# Fitting a minibinder to a DUF3558 protein

A tryptophan sits on a loop of the target, offering a broad aromatic surface beside a sheet rich in charged and polar side chains. The target is a DUF3558 domain-containing protein from Streptomyces, and its partner here is an 85-residue minibinder. All structures and binding outcomes below are predictions, with no affinity measurements behind them.

Target sequence: MQLRSGTGSMTAVLMALAALATACGGGGSGPTGEKPPTGDKPAAGATAGTGADSGKPKGGTVDFDTVFKTEERFRQALPDPESMKGWKPKTGRANVEEQPKSAAECGPDAHWDCTRIANGSVKFEAFGETAYFDIQAYADKPAAGAACAREKDWSATYGKAEVTPVPGVEGHAYYRNAGSLDGLDLIMCLGTVIAKVRLEDGGGSSLDPATVHNLARLFVPRIQKAAASS

Starting binder: MELKVKITNDAEEFIDYYFEIESEEGDFILIQLRHDKKSGKGEVWDVNTSGAKEILADEELRETLRKIFSKLGVDFDKVAKGLLK

Backbone model:
Amino acid sequence: MQLRSGTGSMTAVLMALAALATACGGGGSGPTGEKPPTGDKPAAGATAGTGADSGKPKGGTVDFDTVFKTEERFRQALPDPESMKGWKPKTGRANVEEQPKSAAECGPDAHWDCTRIANGSVKFEAFGETAYFDIQAYADKPAAGAACAREKDWSATYGKAEVTPVPGVEGHAYYRNAGSLDGLDLIMCLGTVIAKVRLEDGGGSSLDPATVHNLARLFVPRIQKAAASS
Amino acid sequence: MELKVKITNDAEEFIDYYFEIESEEGDFILIQLRHDKKSGKGEVWDVNTSGAKEILADEELRETLRKIFSKLGVDFDKVAKGLLK
């Protein structure tokens, strides 16, 4: 469903809303017999097609204590146009939230972002796709770990995507769709932050796990460097 | 201002919705919401934003979102409060 403020087709809005209402009422079955064309093609087994291990994180595990609270640290961590050759930048900026609350202050019924102290996001476009990079920051590792576990629990019912792991990075990937190719998300749990690479189809291209892996290989070292900065 | 709503998971007990809101300047709000089919209640489980304050200054958009989220069992004013903080 697509709605445009102040303009746009009311027909498109009405049809999408009607489809949602119908789907809510009983549309429990996905498209029968239609599957995304899933190759079970991990990169050819143990392939070293790209030997980019010189950028490996030292110490094996990407798991830092640095609290991401400032716009400058987000700017350092999020990809910039120079690092995203072949992609056109779109507008994006860090949001730095004031006064994070503890888990106790948030309680079990608190707003979903109550313990999140800051976030930053940027997006880029190319090849009929949009790439979103997100960093969600927490006050400490236990808070980030709890949020990351919630992400895994929520996404457990989605189609698992096989994205080659970035060395030393704990993460999981899934497809956002119920019969159409909408998105491929990689969620990475990095100490005090959750970092996300979201690849979204803009019209007609397939969502390639290798693309997400390559974007994550770009992203993680930047986050580590920003976390190590004084 | 564009608003897109996609169903990303349609299970027996719930439906997941993905809201994409984008301004002409490229600011955006992405919201993931699970609607429980039996209770009629909903839960926002993730939000990712750039320029949310600027987007939510559009009162027509806020009213539209309020109506849609209400049908999904979510109080959008609580979501907006978190986004505008």

Each design makes one substitution in the running best, which at first is the starting binder.

## Across the binder's sheet

The first design, Phe28Val, changes a residue on the binder's third strand whose ring rests against target Ser121, Lys123 and Tyr132. With this substitution, the binder is predicted to bind far less tightly. Valine only grazes target Thr91, and hydrogen bonds elsewhere disappear, although binder Glu20 picks up target Lys123 and Tyr132. Valine suits a strand, but is probably too short to cover the surface under the ring.

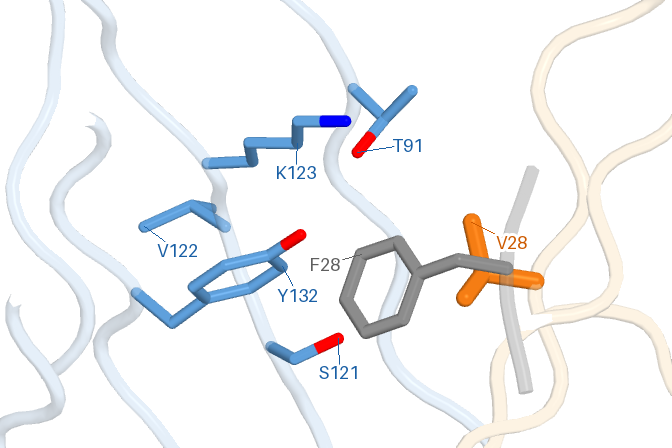
Phe28Val, with the old side chain in gray, the new one in orange, and target residues including Ser121, Lys123 and Tyr132 in blue. The close-ups each come from a single predicted structure, whose polar contacts are dashed; the description keeps to bonds found in a majority of the models.

Leu3Gln alters the first strand, where binder Leu3 makes a backbone hydrogen bond with the target's own Leu3. For predicted binding, the substitution is inconsequential, and leucine stays. Glutamine finds no lasting partner, the pose shifts, and binder Met1 and Glu2 lose polar contacts. This suggests that pairing with the target's N-terminus contributes little.

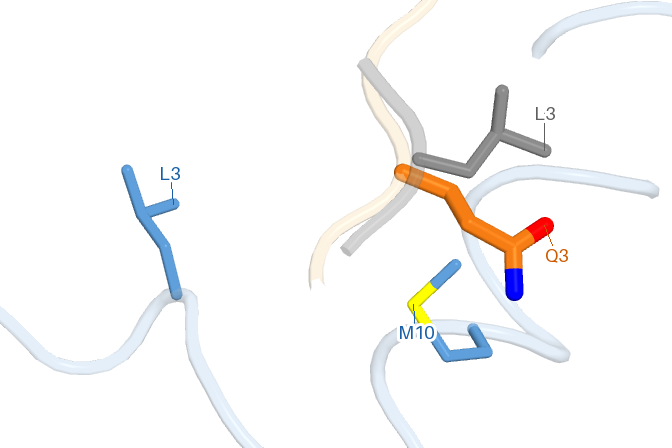
Leu3Gln on the binder, shown with target Leu3 and Met10.

Back on the third strand, Leu30Pro replaces a leucine that leans on target Tyr132. The modelled consequence is weakened binding. Proline just brushes target Ser121, the pose moves, and binder Val44 loses touch with the target's loop tryptophan, Trp112. Proline lacks an amide hydrogen and restricts the backbone, so it may distort the strand as well as remove the packing.

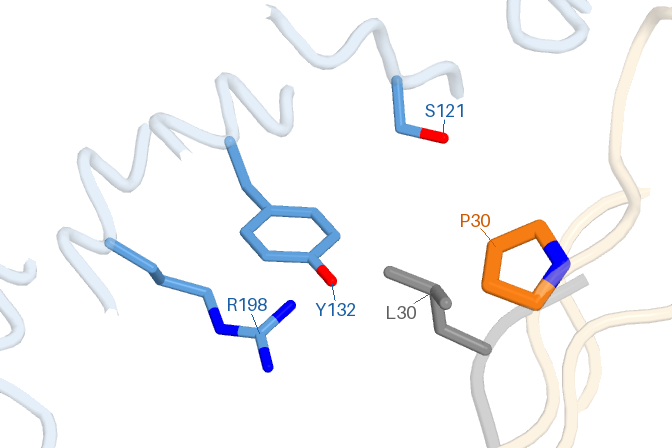
Leu30Pro, shown with target Ser121, Tyr132 and Arg198.

Trp45Phe changes a fourth-strand residue that lies against target Trp154 and hydrogen-bonds through its backbone to target Arg150. This variant is predicted to perform on par with the running best, so tryptophan remains. Phenylalanine contacts target Glu151 and Trp154, and the smaller aromatic ring apparently does much the same job.

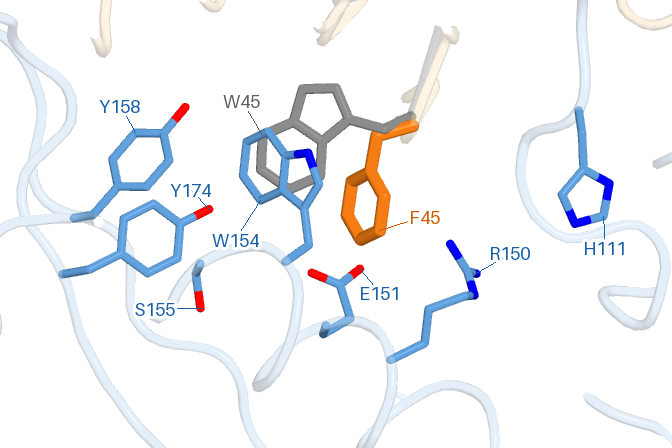
Trp45Phe, with target residues including Arg150, Glu151 and Trp154.

## The binder's C-terminus

Lys85Arg swaps the binder's last residue, a lysine with no consistent target contact. Following this substitution, predicted binding is enhanced, and Arg85 joins the running best. Arginine hydrogen-bonds to the backbone of target Gln99, Asp113 and Arg116, and rests against target Lys101 and Asp113. Both side chains are positive, so the likely advantage is geometric: arginine's flat guanidinium group can donate hydrogen bonds across a wider span than lysine's amine.

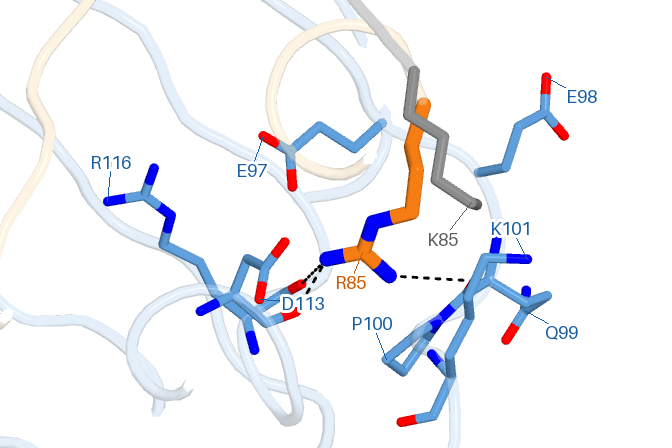
Lys85Arg, with target residues including Gln99, Lys101, Asp113 and Arg116.

## The fourth strand and the target's charged patch

Asn48Lys replaces a fourth-strand asparagine that touches target Asp134 and hydrogen-bonds to target Gln136. With lysine here, the binder is expected to bind far less tightly. The new side chain forms a salt bridge with target Asp134 and contacts target Asn119, but the binder sits in a different pose. Target Lys196 and Arg198 belong to the same patch as Asp134, so the original arrangement may not tolerate another positive charge.

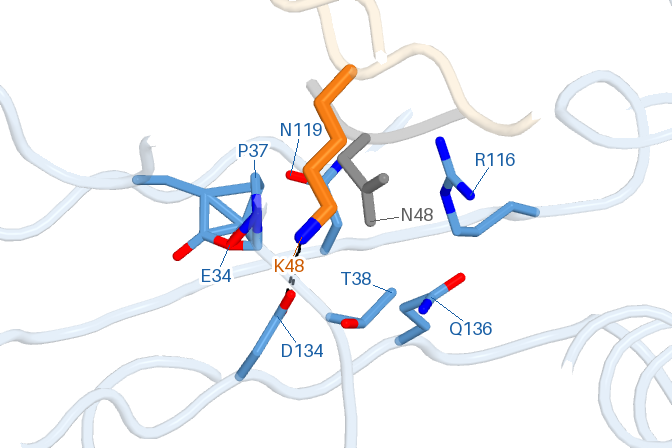
Asn48Lys, with target residues including Asn119, Asp134 and Gln136.

Asn48His starts from the same asparagine, beside target Asp134 and Gln136. For computed binding, this substitution is harmful. Histidine contacts target Asp134 and hydrogen-bonds to target Lys196, while the bond to Gln136 goes and binder Lys6 and Asp16 lose some packing. A rigid, polar ring may fit awkwardly among these side chains even when it finds a partner.

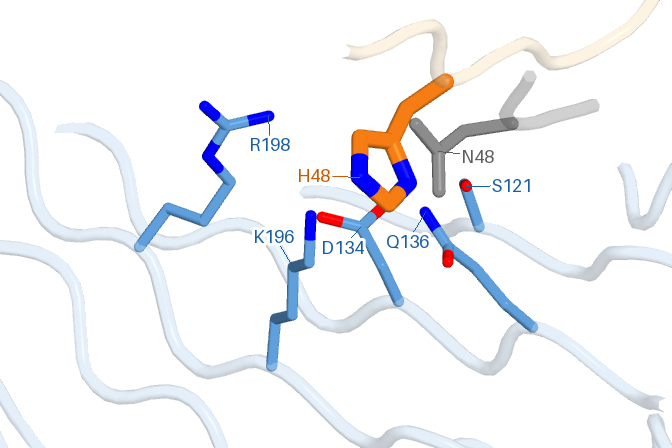
Asn48His, with target residues including Asp134, Gln136 and Lys196.

Asp46Glu lengthens a nearby binder side chain by one carbon. The aspartate hydrogen-bonds to target Gln136 and forms a salt bridge with target Lys196, while lying close to the like charge of target Glu151. The predicted result is weaker binding. Glutamate gives up those partners and settles against target Trp112. Since the charge is unchanged, reach is the probable issue: the shorter side chain places its carboxylate where the target can use it.

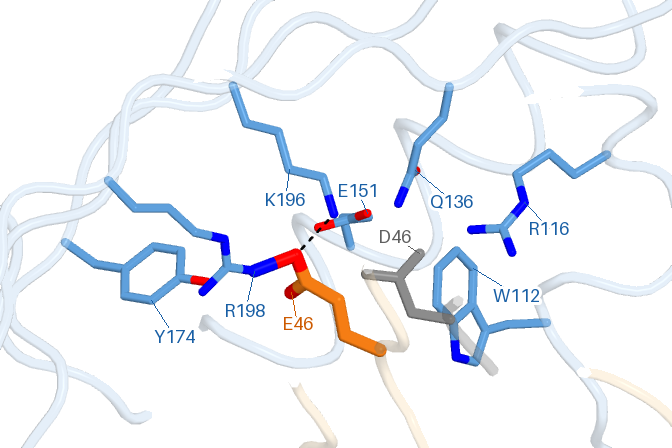
Asp46Glu, with target residues including Trp112, Gln136, Glu151 and Lys196.

Asp46Met puts a neutral side chain in place of that aspartate, amid target Gln136, Glu151 and Lys196. In the model, this variant performs worse than the running best. Methionine also turns to target Trp112, and the pose shifts, with binder Val47 leaving that tryptophan for target Lys196 and Arg198. Both replacements lose the aspartate's polar bonds, which seem to be worth more than any relief from repulsion by target Glu151.

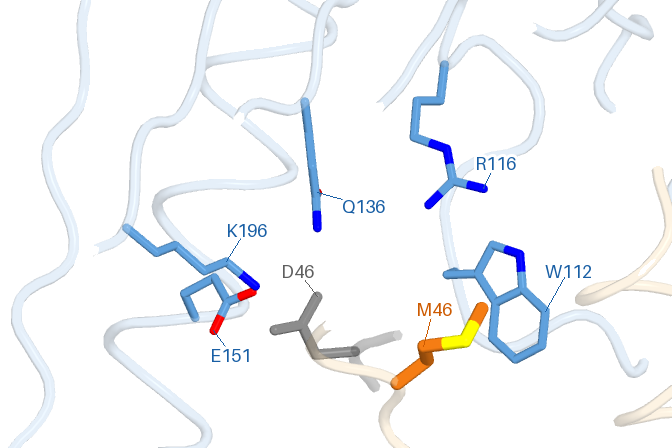
Asp46Met, shown with target Trp112, Arg116, Gln136, Glu151 and Lys196.

## The first and fourth strands

Lys6Tyr changes a first-strand lysine that lies against target Asp182. Following the substitution, modelled binding is enhanced, and Tyr6 is carried forward alongside Arg85. Tyrosine sits against Ala178 and Leu181 in a target loop, whose nonpolar side chains plausibly suit a ring better than a charged amine. Binder Val44 and Val79 also gain contacts with target Trp112, so some of the benefit may arise farther away.

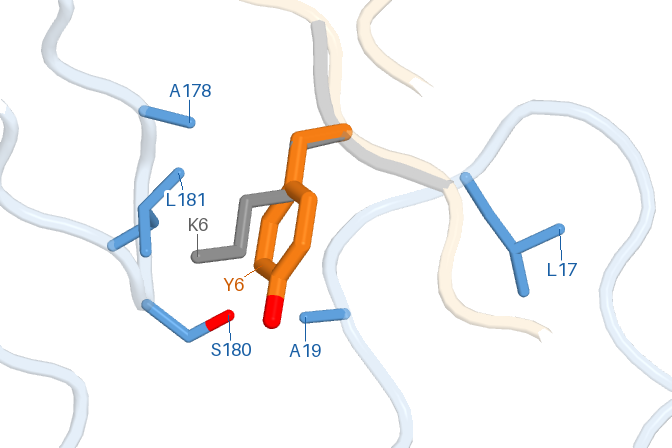
Lys6Tyr, with the old binder laid onto the new pose and target residues including Ala178, Ser180 and Leu181.

Asn48Met returns to the fourth-strand asparagine, which in the running best touches target Asp134. With methionine, the binder is predicted to bind more tightly, and this becomes the running best. Met48 lies along target Asp134, Lys196 and Arg198. Elsewhere, binder Gln32 gains a hydrogen bond to target Tyr174 and binder Trp45 reaches target Ser155 and Tyr158, although some polar contacts with target Arg116 and Gln136 are lost.

Lysine and arginine have hydrocarbon stems, so even a charged patch offers nonpolar surface. Methionine can probably follow those stems without the charge that lysine brings to position 48 or the rigidity of histidine.

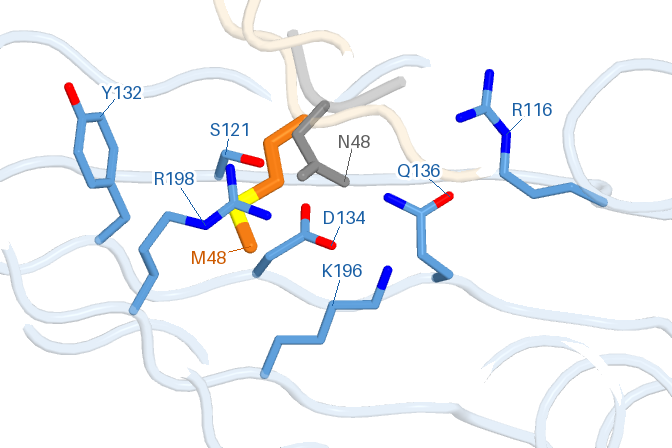
Asn48Met, with target residues including Asp134, Lys196 and Arg198.

## The first helix and the N-terminal strands

Glu54Asp shortens a residue on the binder's first helix that forms a salt bridge with target Arg93. For predicted binding, the change makes little difference, and glutamate stays. Aspartate makes the same salt bridge, suggesting that this pairing is more forgiving of length than the one at binder position 46.

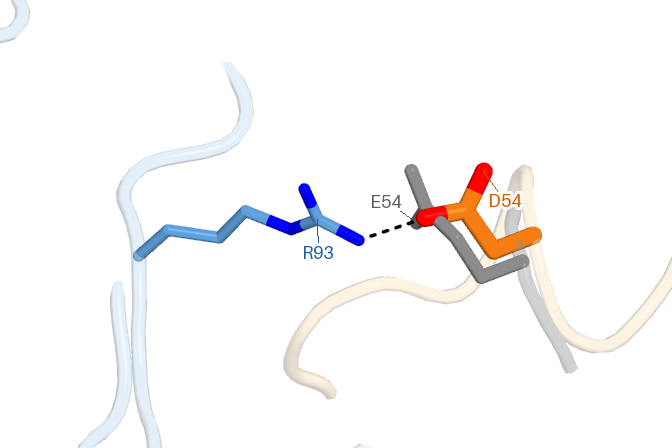
Glu54Asp, shown with target Arg93.

Tyr18Leu replaces a second-strand tyrosine that nestles among target Arg176, Leu181, Arg198 and Glu200, hydrogen-bonding to the last two. The computed consequence is weakened binding. Leucine only skims those residues, and the bond from binder Gln32 to target Tyr174 is among the other losses. The site probably needs tyrosine's reach, ring or hydroxyl, though this design cannot separate their contributions.

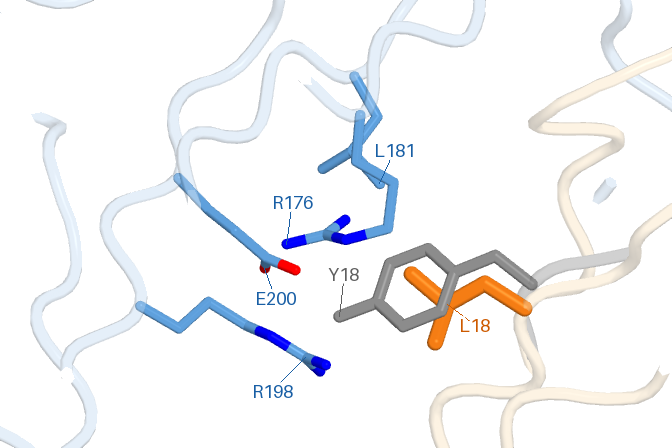
Tyr18Leu, shown with target Arg176, Leu181, Arg198 and Glu200.

On the same strand, Asp16Asn neutralizes a residue that touches and hydrogen-bonds to target Tyr158. The variant is expected to perform about as well as the running best, which keeps its aspartate. Asparagine preserves the hydrogen bond and adds contact with target Trp154, while neighboring contacts come and go. The negative charge appears dispensable here.

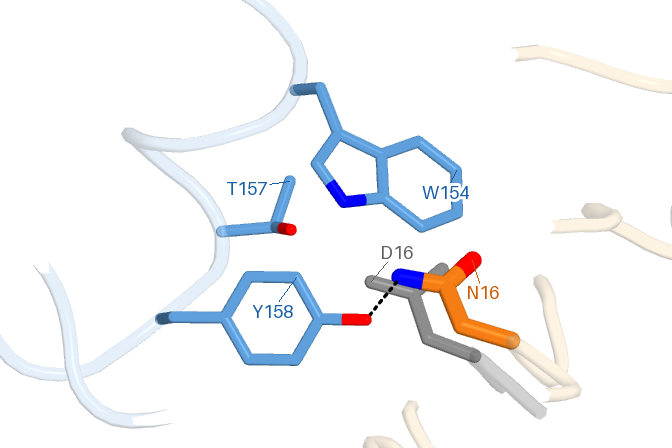
Asp16Asn, shown with target Trp154, Thr157 and Tyr158.

Ile7Ala trims a first-strand residue that makes only glancing contact with target Asn177 and Ala178. Following this substitution, predicted binding is essentially unaltered, and isoleucine is retained. Alanine brushes the same residues, although the pose shifts and binder Thr8 and Arg85 lose some contacts. The larger side chain probably adds little to the interface.

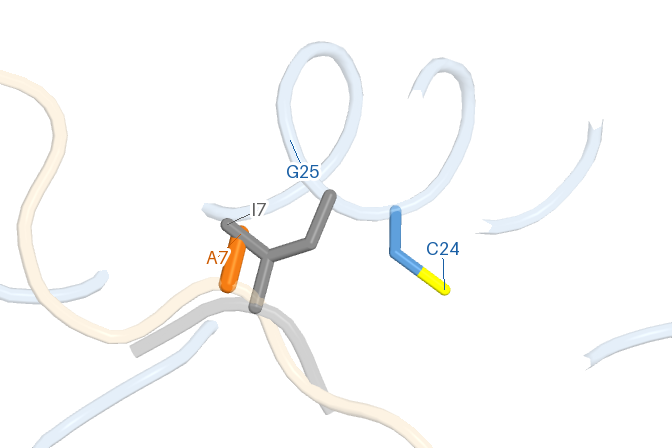
Ile7Ala, shown with target Cys24 and Gly25.

## The interface as a whole

The best design overall combines Lys6Tyr, Asn48Met and Lys85Arg, and its predicted binding is far better than that of the starting binder. Its interface is modelled with confidence.

Final binder: MELKVYITNDAEEFIDYYFEIESEEGDFILIQLRHDKKSGKGEVWDVMTSGAKEILADEELRETLRKIFSKLGVDFDKVAKGLLR

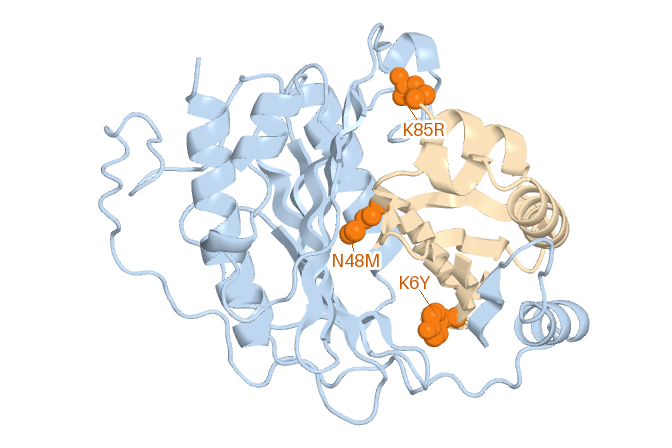
The final complex, with the target in pale blue, the binder in pale orange, and binder Tyr6, Met48 and Arg85 as orange spheres.

The predictions favor a binder sheet that presents aromatic side chains: Phe28 against target Lys123 and Tyr132, Tyr18 reaching target Arg198 and Glu200, and Tyr6 against target Ala178 and Leu181. At binder position 45, either tryptophan or phenylalanine serves beside target Trp154. Target Trp112 is covered by binder Val44, Val47 and Leu83, though no substitution tests those positions.

Around target Lys196 and Arg198, the favored pairing is a short acid at binder position 46 and a flexible, neutral methionine at 48. Arginine is preferred to lysine at the binder's C-terminus, where in the final model it pairs with target Glu97 and bonds to the backbone of target Cys114 and Arg116. Binder positions 3, 7, 16 and 54 tolerate the alternatives tried.

The predictions argue against trading the binder's rings at 18 and 28 for smaller aliphatic side chains, putting proline in the strand at 30, replacing Asp46 with a longer residue, or placing lysine or histidine at 48.